# Editing an antibody against a bacterial MoaD/ThiS family protein

The surface in question is a stretch of beta strands and neighboring loops on a small bacterial protein of the MoaD/ThiS family. It mixes exposed tyrosines and aliphatic side chains with polar and charged groups. The binder is an antibody Fv, whose heavy chain (HC) and light chain (LC) are each numbered sequentially.

Target sequence: MDVDVTLYPPLRHNRFSRATVSLKEPATIDTLLEHLVINQHEVGSVYVNGEYGVFSQSLANGDRVTLLPLIGGG

Starting binder: VH: EVQLVESGGGLVQPGGSLRLSCAASGFTIGEKSMSWVRQAPGKGLEWVSLITRTGGNTYYADSVKGRFTISRDNSKNTLYLQMNSLRAEDTAVYYCARKGVTDSLGALAVWGQGTLVTVSS VL: DIQMTQSPSSLSASVGDRVTITCQASQDIYDLLNWYQQKPGKAPKLLIYDADKLQTGVPSRFSGSGSGTDFTFTISSLQPEDIATYYCQQVFIIPRTFGQGTKVEIK

Every structure and outcome here is a prediction, and none rests on a binding measurement. Each mutant is compared with the parent sequence, meaning the best design so far.

## 1. LC F92Y

This edit adds a hydroxyl to LC Phe92 in CDR-L3. The starting design has no reliable pose, so the old ring's partners are unknown. Predicted affinity decreases. The mutant has no dependable pose either, leaving the cause open, and phenylalanine stays.

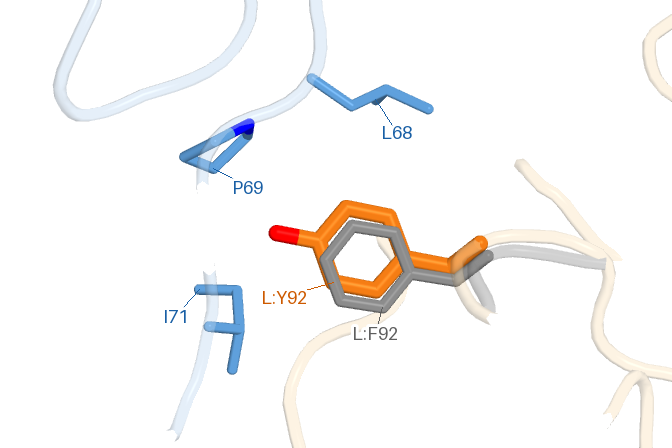
LC F92Y near target Leu68, Pro69 and Ile71, with the old side chain in gray, the new one in orange and target residues in blue. Only one of the repeated predictions is pictured each time, with dashes for its possible hydrogen bonds; the discussion ignores those that don't recur across predictions.

## 2. HC K32H, T52W and D103L

Each HC loop receives one edit, at residues with no assignable contacts. The combination is predicted to be harmful. It removes two charges and adds bulk, but the placement remains too uncertain to say which change matters.

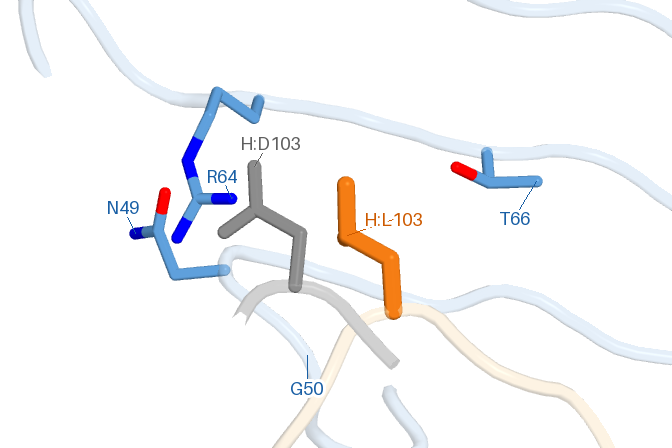
HC D103L with target Asn49, Gly50, Arg64 and Thr66.

## 3. HC D103N and LC L32K

HC Asp103 loses its charge and LC Leu32 gains one; neither has known partners. Predicted affinity falls, and the model again fails to place the binder convincingly. The parent sequence is unchanged.

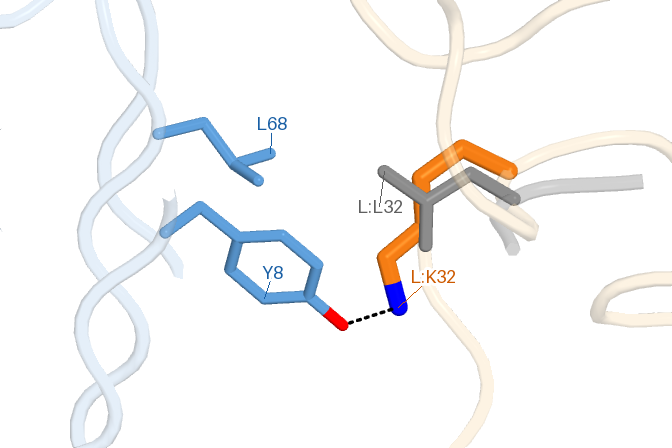
LC L32K beside target Tyr8 and Leu68.

## 4. HC L50A and L105A

Two leucines with undetermined contacts, in CDR-H2 and CDR-H3, shrink to alanine. Trimming them is predicted to be harmful. Lost hydrophobic surface could be responsible, though no trustworthy pose exists to support that idea.

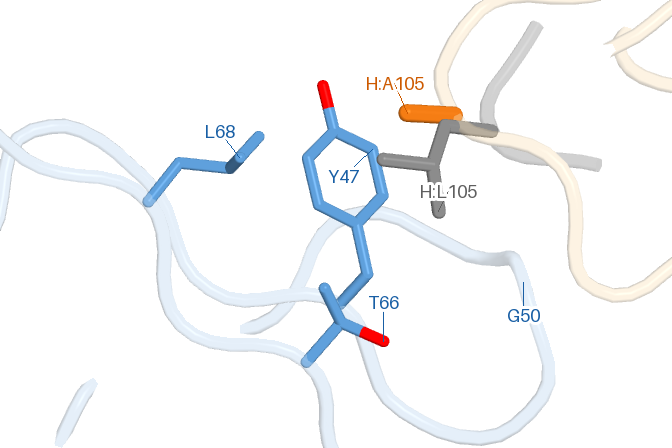
HC L105A with target Tyr47, Gly50, Thr66 and Leu68.

## 5. HC S33A and LC Y30W

HC Ser33 gives up its hydroxyl, while LC Tyr30 takes a larger ring. What they touch in the parent sequence is unresolved. The result is a decrease in predicted affinity, with no settled pose to explain it.

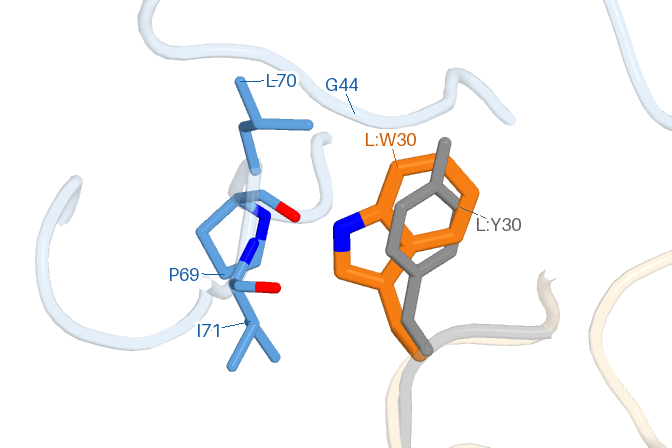
LC Y30W near target Gly44, Pro69, Leu70 and Ile71, with the old binder superimposed on the new pose.

## 6. HC R53K and LC I94P

HC Arg53 becomes lysine and LC Ile94 becomes proline, again with no established contacts beforehand. Predicted affinity increases, and this mutant becomes the parent sequence.

A credible pose now emerges. HC Lys53 lies against target Glu51, a reasonable neighbor for a positive side chain, and LC Pro94 grazes target Tyr52. Proline may also stiffen CDR-L3, but the two contributions cannot be separated.

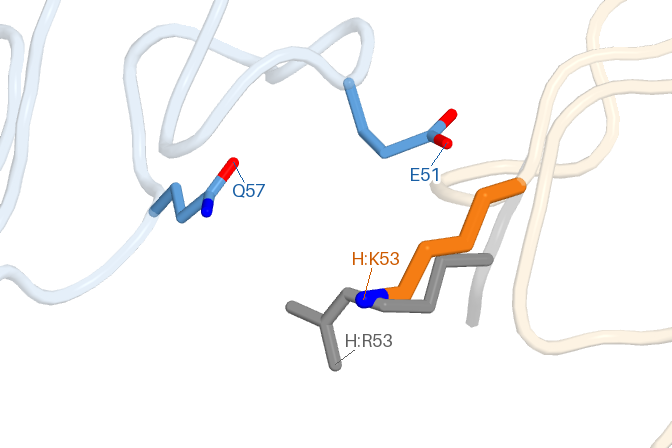
HC R53K with target Glu51 and Gln57.

## 7. HC T54V

HC Thr54 only brushes target Tyr52 and Gln57. Valine keeps its branched shape but replaces the hydroxyl with a methyl group. The edit is predicted to be helpful and is carried forward.

HC Val54 rests against target Gln57. A compact nonpolar group probably fits here because it can be covered without needing a hydrogen-bond partner.

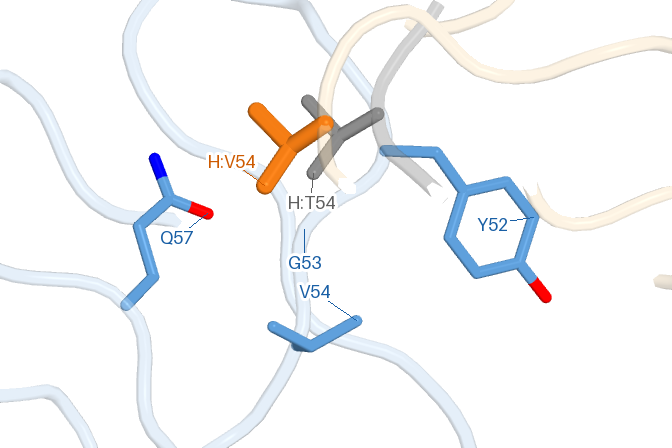
HC T54V among target Tyr52, Gly53, Val54 and Gln57.

## 8. HC D103T and LC D31G

Both edits remove an aspartate. HC Asp103 contacts target Arg64 and forms a salt bridge with it, while LC Asp31 hydrogen-bonds to target Tyr8. Predicted affinity decreases sharply.

The binder no longer has a reliable pose. Removing two polar anchors at once is a plausible cause, although either loss could dominate.

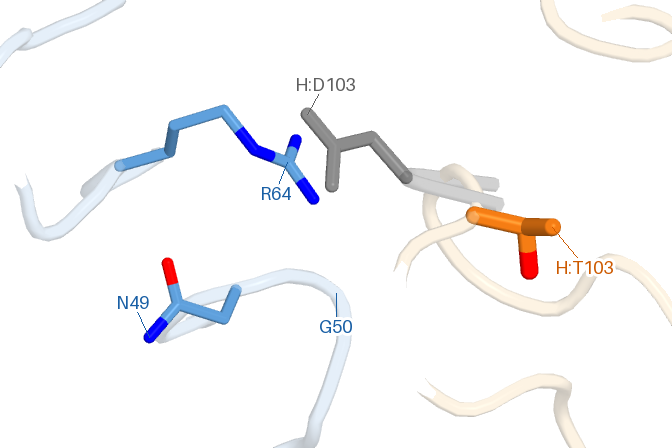
HC D103T near target Asn49, Gly50 and Arg64.

## 9. HC L105K and LC F92N

Two hydrophobic residues turn polar: HC Leu105, which sits against target Tyr47, and LC Phe92, which covers target Leu68, Pro69 and Ile71. The pair is predicted to be harmful.

The binder adopts a different pose, with HC Lys105 against target Asn49 and LC Asn92 hydrogen-bonded to target Thr66. These contacts apparently fail to make up for the lost nonpolar packing.

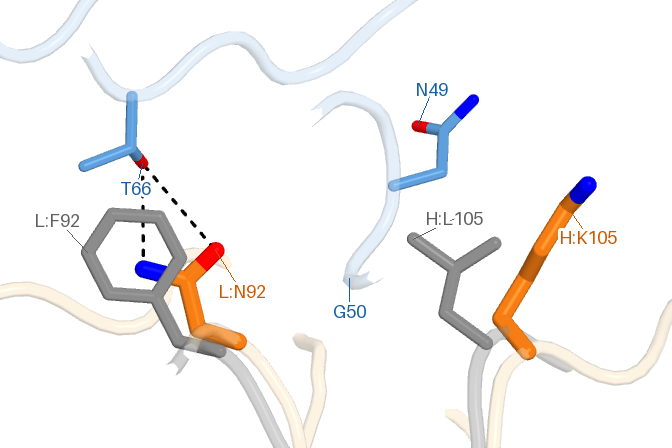
LC F92N and HC L105K with target Asn49, Gly50 and Thr66, the old binder overlaid on the new pose.

## 10. LC Y30Q

Glutamine replaces LC Tyr30, which lies across target Tyr8, Pro9 and Pro69 and hydrogen-bonds to the Pro9 backbone. Predicted affinity goes down.

LC Gln30 keeps that bond and the contact with target Tyr8, but loses its packing against both prolines. Aromatic rings stack well on proline, so the tyrosine's flat face likely supplies something the hydrogen bond alone cannot.

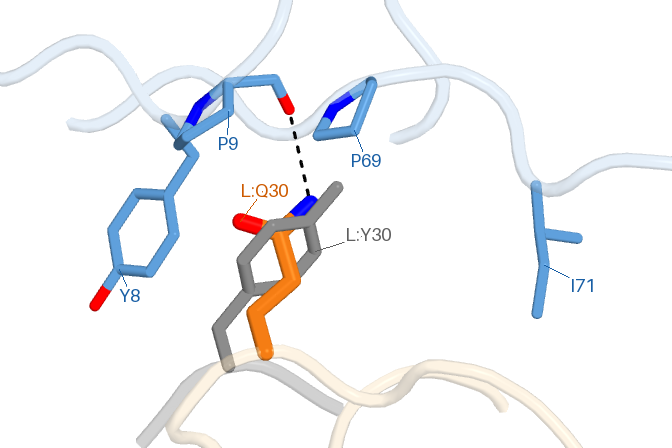
LC Y30Q with target Tyr8, Pro9, Pro69 and Ile71.

## 11. HC D103Y and LC F92W

Large aromatics replace HC Asp103, the salt-bridge partner of target Arg64, and LC Phe92, which spans target Leu68, Pro69 and Ile71. Together they are predicted to be harmful.

HC Tyr103 touches target Asn49 and Arg64 without the charge pairing, and LC Trp92 misses target Ile71. HC Leu105 gains target Thr66, but HC Lys99 loses its bond to the target Gly50 backbone, and LC Tyr30 slips off target Pro69. The added bulk may displace neighboring contacts.

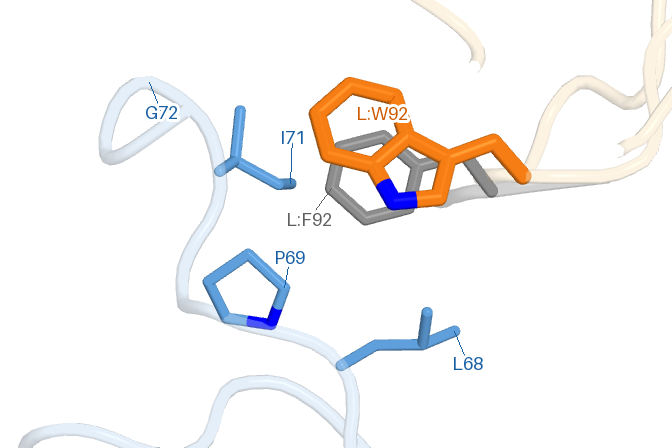
LC F92W beside target Leu68, Pro69, Ile71 and Gly72.

## 12. HC E31G, V54I and Y59R

HC Glu31 and Tyr59 lightly touch target Glu51 and Tyr52, respectively, and HC Val54 leans on target Gln57. Changing all three lowers predicted affinity.

HC Gly31 still skims target Glu51, but HC Ile54 and Arg59 make no lasting target contact, and LC Tyr30 again loses target Pro69. A looser fit around CDR-H2 is a possible explanation.

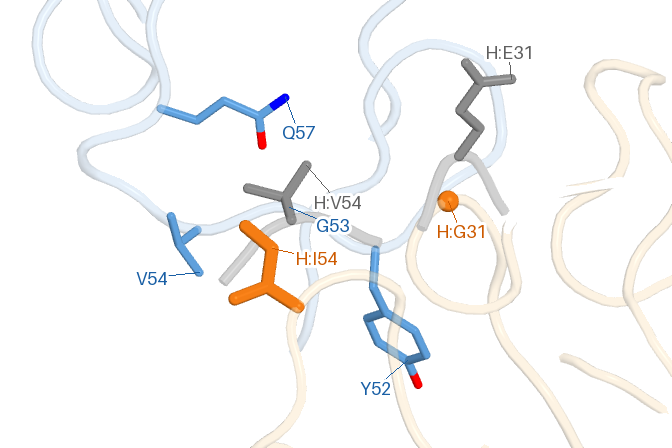
HC V54I and E31G, shown with target Tyr52, Gly53, Val54 and Gln57.

## 13. HC K99N and L105Y

HC Lys99 lies along target Gly50 and Glu51 and donates a hydrogen bond to the Gly50 backbone; HC Leu105 meets target Tyr47. With asparagine and tyrosine in their places, predicted affinity drops steeply.

No convincing pose remains. Asparagine may be too short to reach the backbone, tyrosine may crowd the strands, or both.

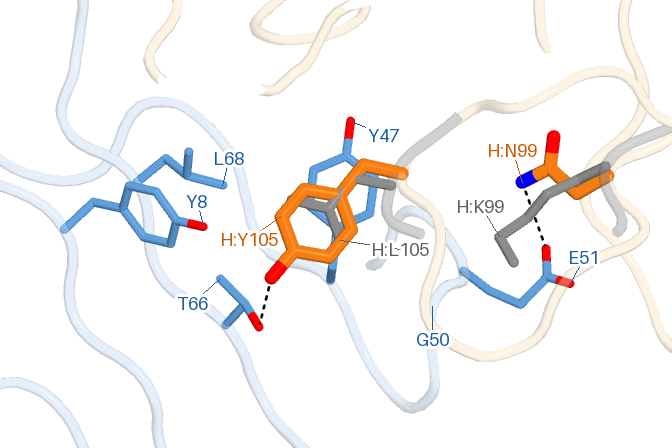
HC L105Y and K99N with target Tyr8, Tyr47, Gly50, Glu51, Thr66 and Leu68.

## 14. HC S33G, HC N57R and LC F92L

HC Ser33 hydrogen-bonds to target Glu51 through both backbone and side chain. HC Asn57 just reaches target Val54, and LC Phe92 covers target Leu68, Pro69 and Ile71. Predicted affinity increases, and all three edits enter the parent sequence.

HC Gly33 retains the backbone bond, while LC Leu92 keeps only target Ile71. HC Arg57 settles against target Val54 and hydrogen-bonds to the backbone of target Tyr52 and Gly53. Arginine's reach and multiple donors suit an exposed loop backbone and may explain the gain, though it is not tested alone.

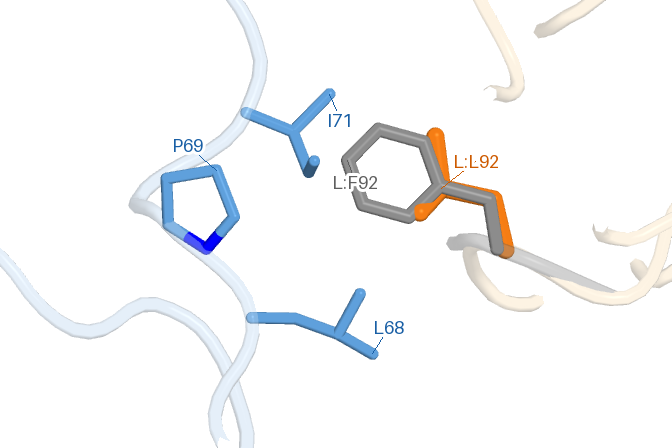
LC F92L near target Leu68, Pro69 and Ile71.

## 15. HC L105F

An aromatic ring replaces HC Leu105, whose partner is target Tyr47. This single edit is predicted to be very harmful.

HC Phe105 actually touches more of the target: Tyr47, Thr66 and Leu68. LC Pro94 gains packing on target Tyr52, while LC Tyr30 trades target Pro9 for Leu68. These contacts do not readily explain so large a loss, though the rigid ring may wedge the binder into a poorer fit.

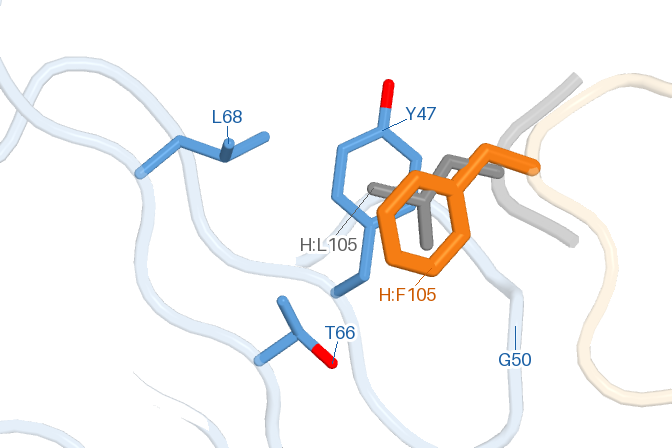
HC L105F with target Tyr47, Gly50, Thr66 and Leu68.

## 16. HC V101P and T102S

In CDR-H3, HC Val101 has no persistent target contact and HC Thr102 only grazes target Gly50. The two edits are predicted to be helpful, and both are kept.

HC Pro101 stays clear of the target, while the HC Ser102 backbone hydrogen-bonds to target Arg64. HC Asp103 loses its packing and salt bridge with that arginine, so the charge pair appears dispensable in this setting. Proline may hold the loop in a shape that favors the new bond.

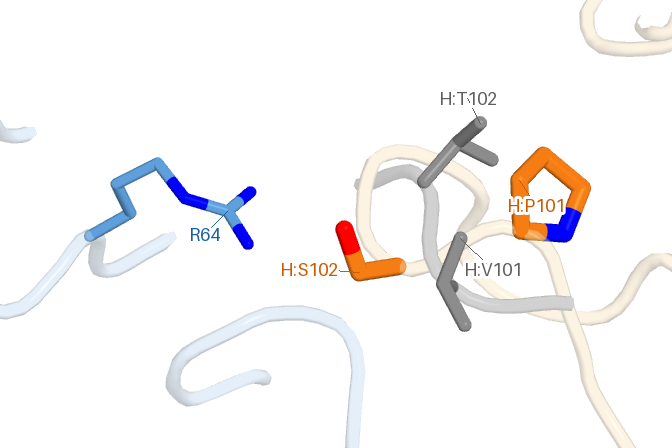
HC T102S and V101P with target Arg64.

## 17. HC T28G and LC L92F

HC Thr28, which makes no stable target contact, becomes glycine. LC Leu92, resting on target Ile71, returns to phenylalanine. The pair is predicted to be harmless, with affinity about level, and the parent sequence is retained.

HC Gly28 remains out of contact, and LC Phe92 touches target Leu68 as well as Ile71. Either hydrophobic side chain seems acceptable at this position.

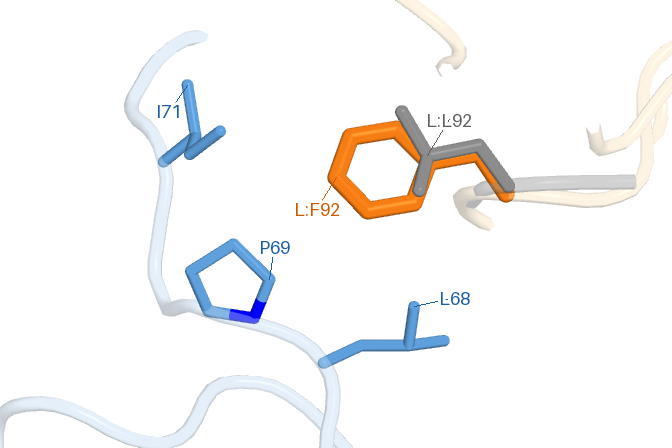
LC L92F with target Leu68, Pro69 and Ile71.

## The resulting design

Mutant 16 is the best overall. It carries HC S33G, R53K, T54V, N57R, V101P and T102S, plus LC F92L and I94P. Its predicted affinity is far above that of the starting design, although confidence in the modelled interface is moderate.

Final binder: VH: EVQLVESGGGLVQPGGSLRLSCAASGFTIGEKGMSWVRQAPGKGLEWVSLITKVGGRTYYADSVKGRFTISRDNSKNTLYLQMNSLRAEDTAVYYCARKGPSDSLGALAVWGQGTLVTVSS VL: DIQMTQSPSSLSASVGDRVTITCQASQDIYDLLNWYQQKPGKAPKLLIYDADKLQTGVPSRFSGSGSGTDFTFTISSLQPEDIATYYCQQVLIPPRTFGQGTKVEIK

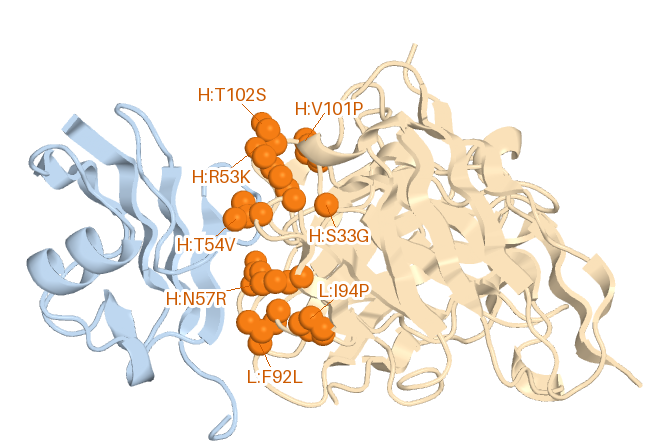
The whole final complex, with the target in pale blue, the binder in pale orange and side chains that differ from the start as orange spheres.

## What the predictions favor

On the target's nonpolar patch, the predictions favor well-fitted hydrophobic side chains. LC Tyr30 covers target Tyr8, Pro9 and Pro69, with LC Asp31 bonding to Tyr8. LC Leu32 meets target Leu68, and LC Ile93 joins a leucine or phenylalanine at LC 92 on target Ile71. On the strands, medium-sized HC Leu105 fits against target Tyr47 and Thr66, while LC Arg96 hydrogen-bonds to Tyr47.

Along the target loop from Gly50 to Gln57, long hydrogen-bond donors are favored: HC Lys99 reaches the Gly50 backbone, and HC Arg57 that of Tyr52 and Gly53. HC Lys53 and the HC Gly33 backbone engage target Glu51. HC Thr52 and Tyr59 contact target Tyr52, and compact HC Val54 covers target Val54 and Gln57. At target Arg64, a backbone bond from HC Ser102 can serve without a salt bridge.

The clearest changes to avoid are phenylalanine at HC 105, glutamine at LC 30 and, at least in the starting design, tyrosine at LC 92. Shortening HC Lys99, removing LC Asp31 and putting polar residues on the nonpolar patch also look risky, though those edits appear only in combinations. In these models, a side chain's fit with its neighbors matters more than how much of the target it touches.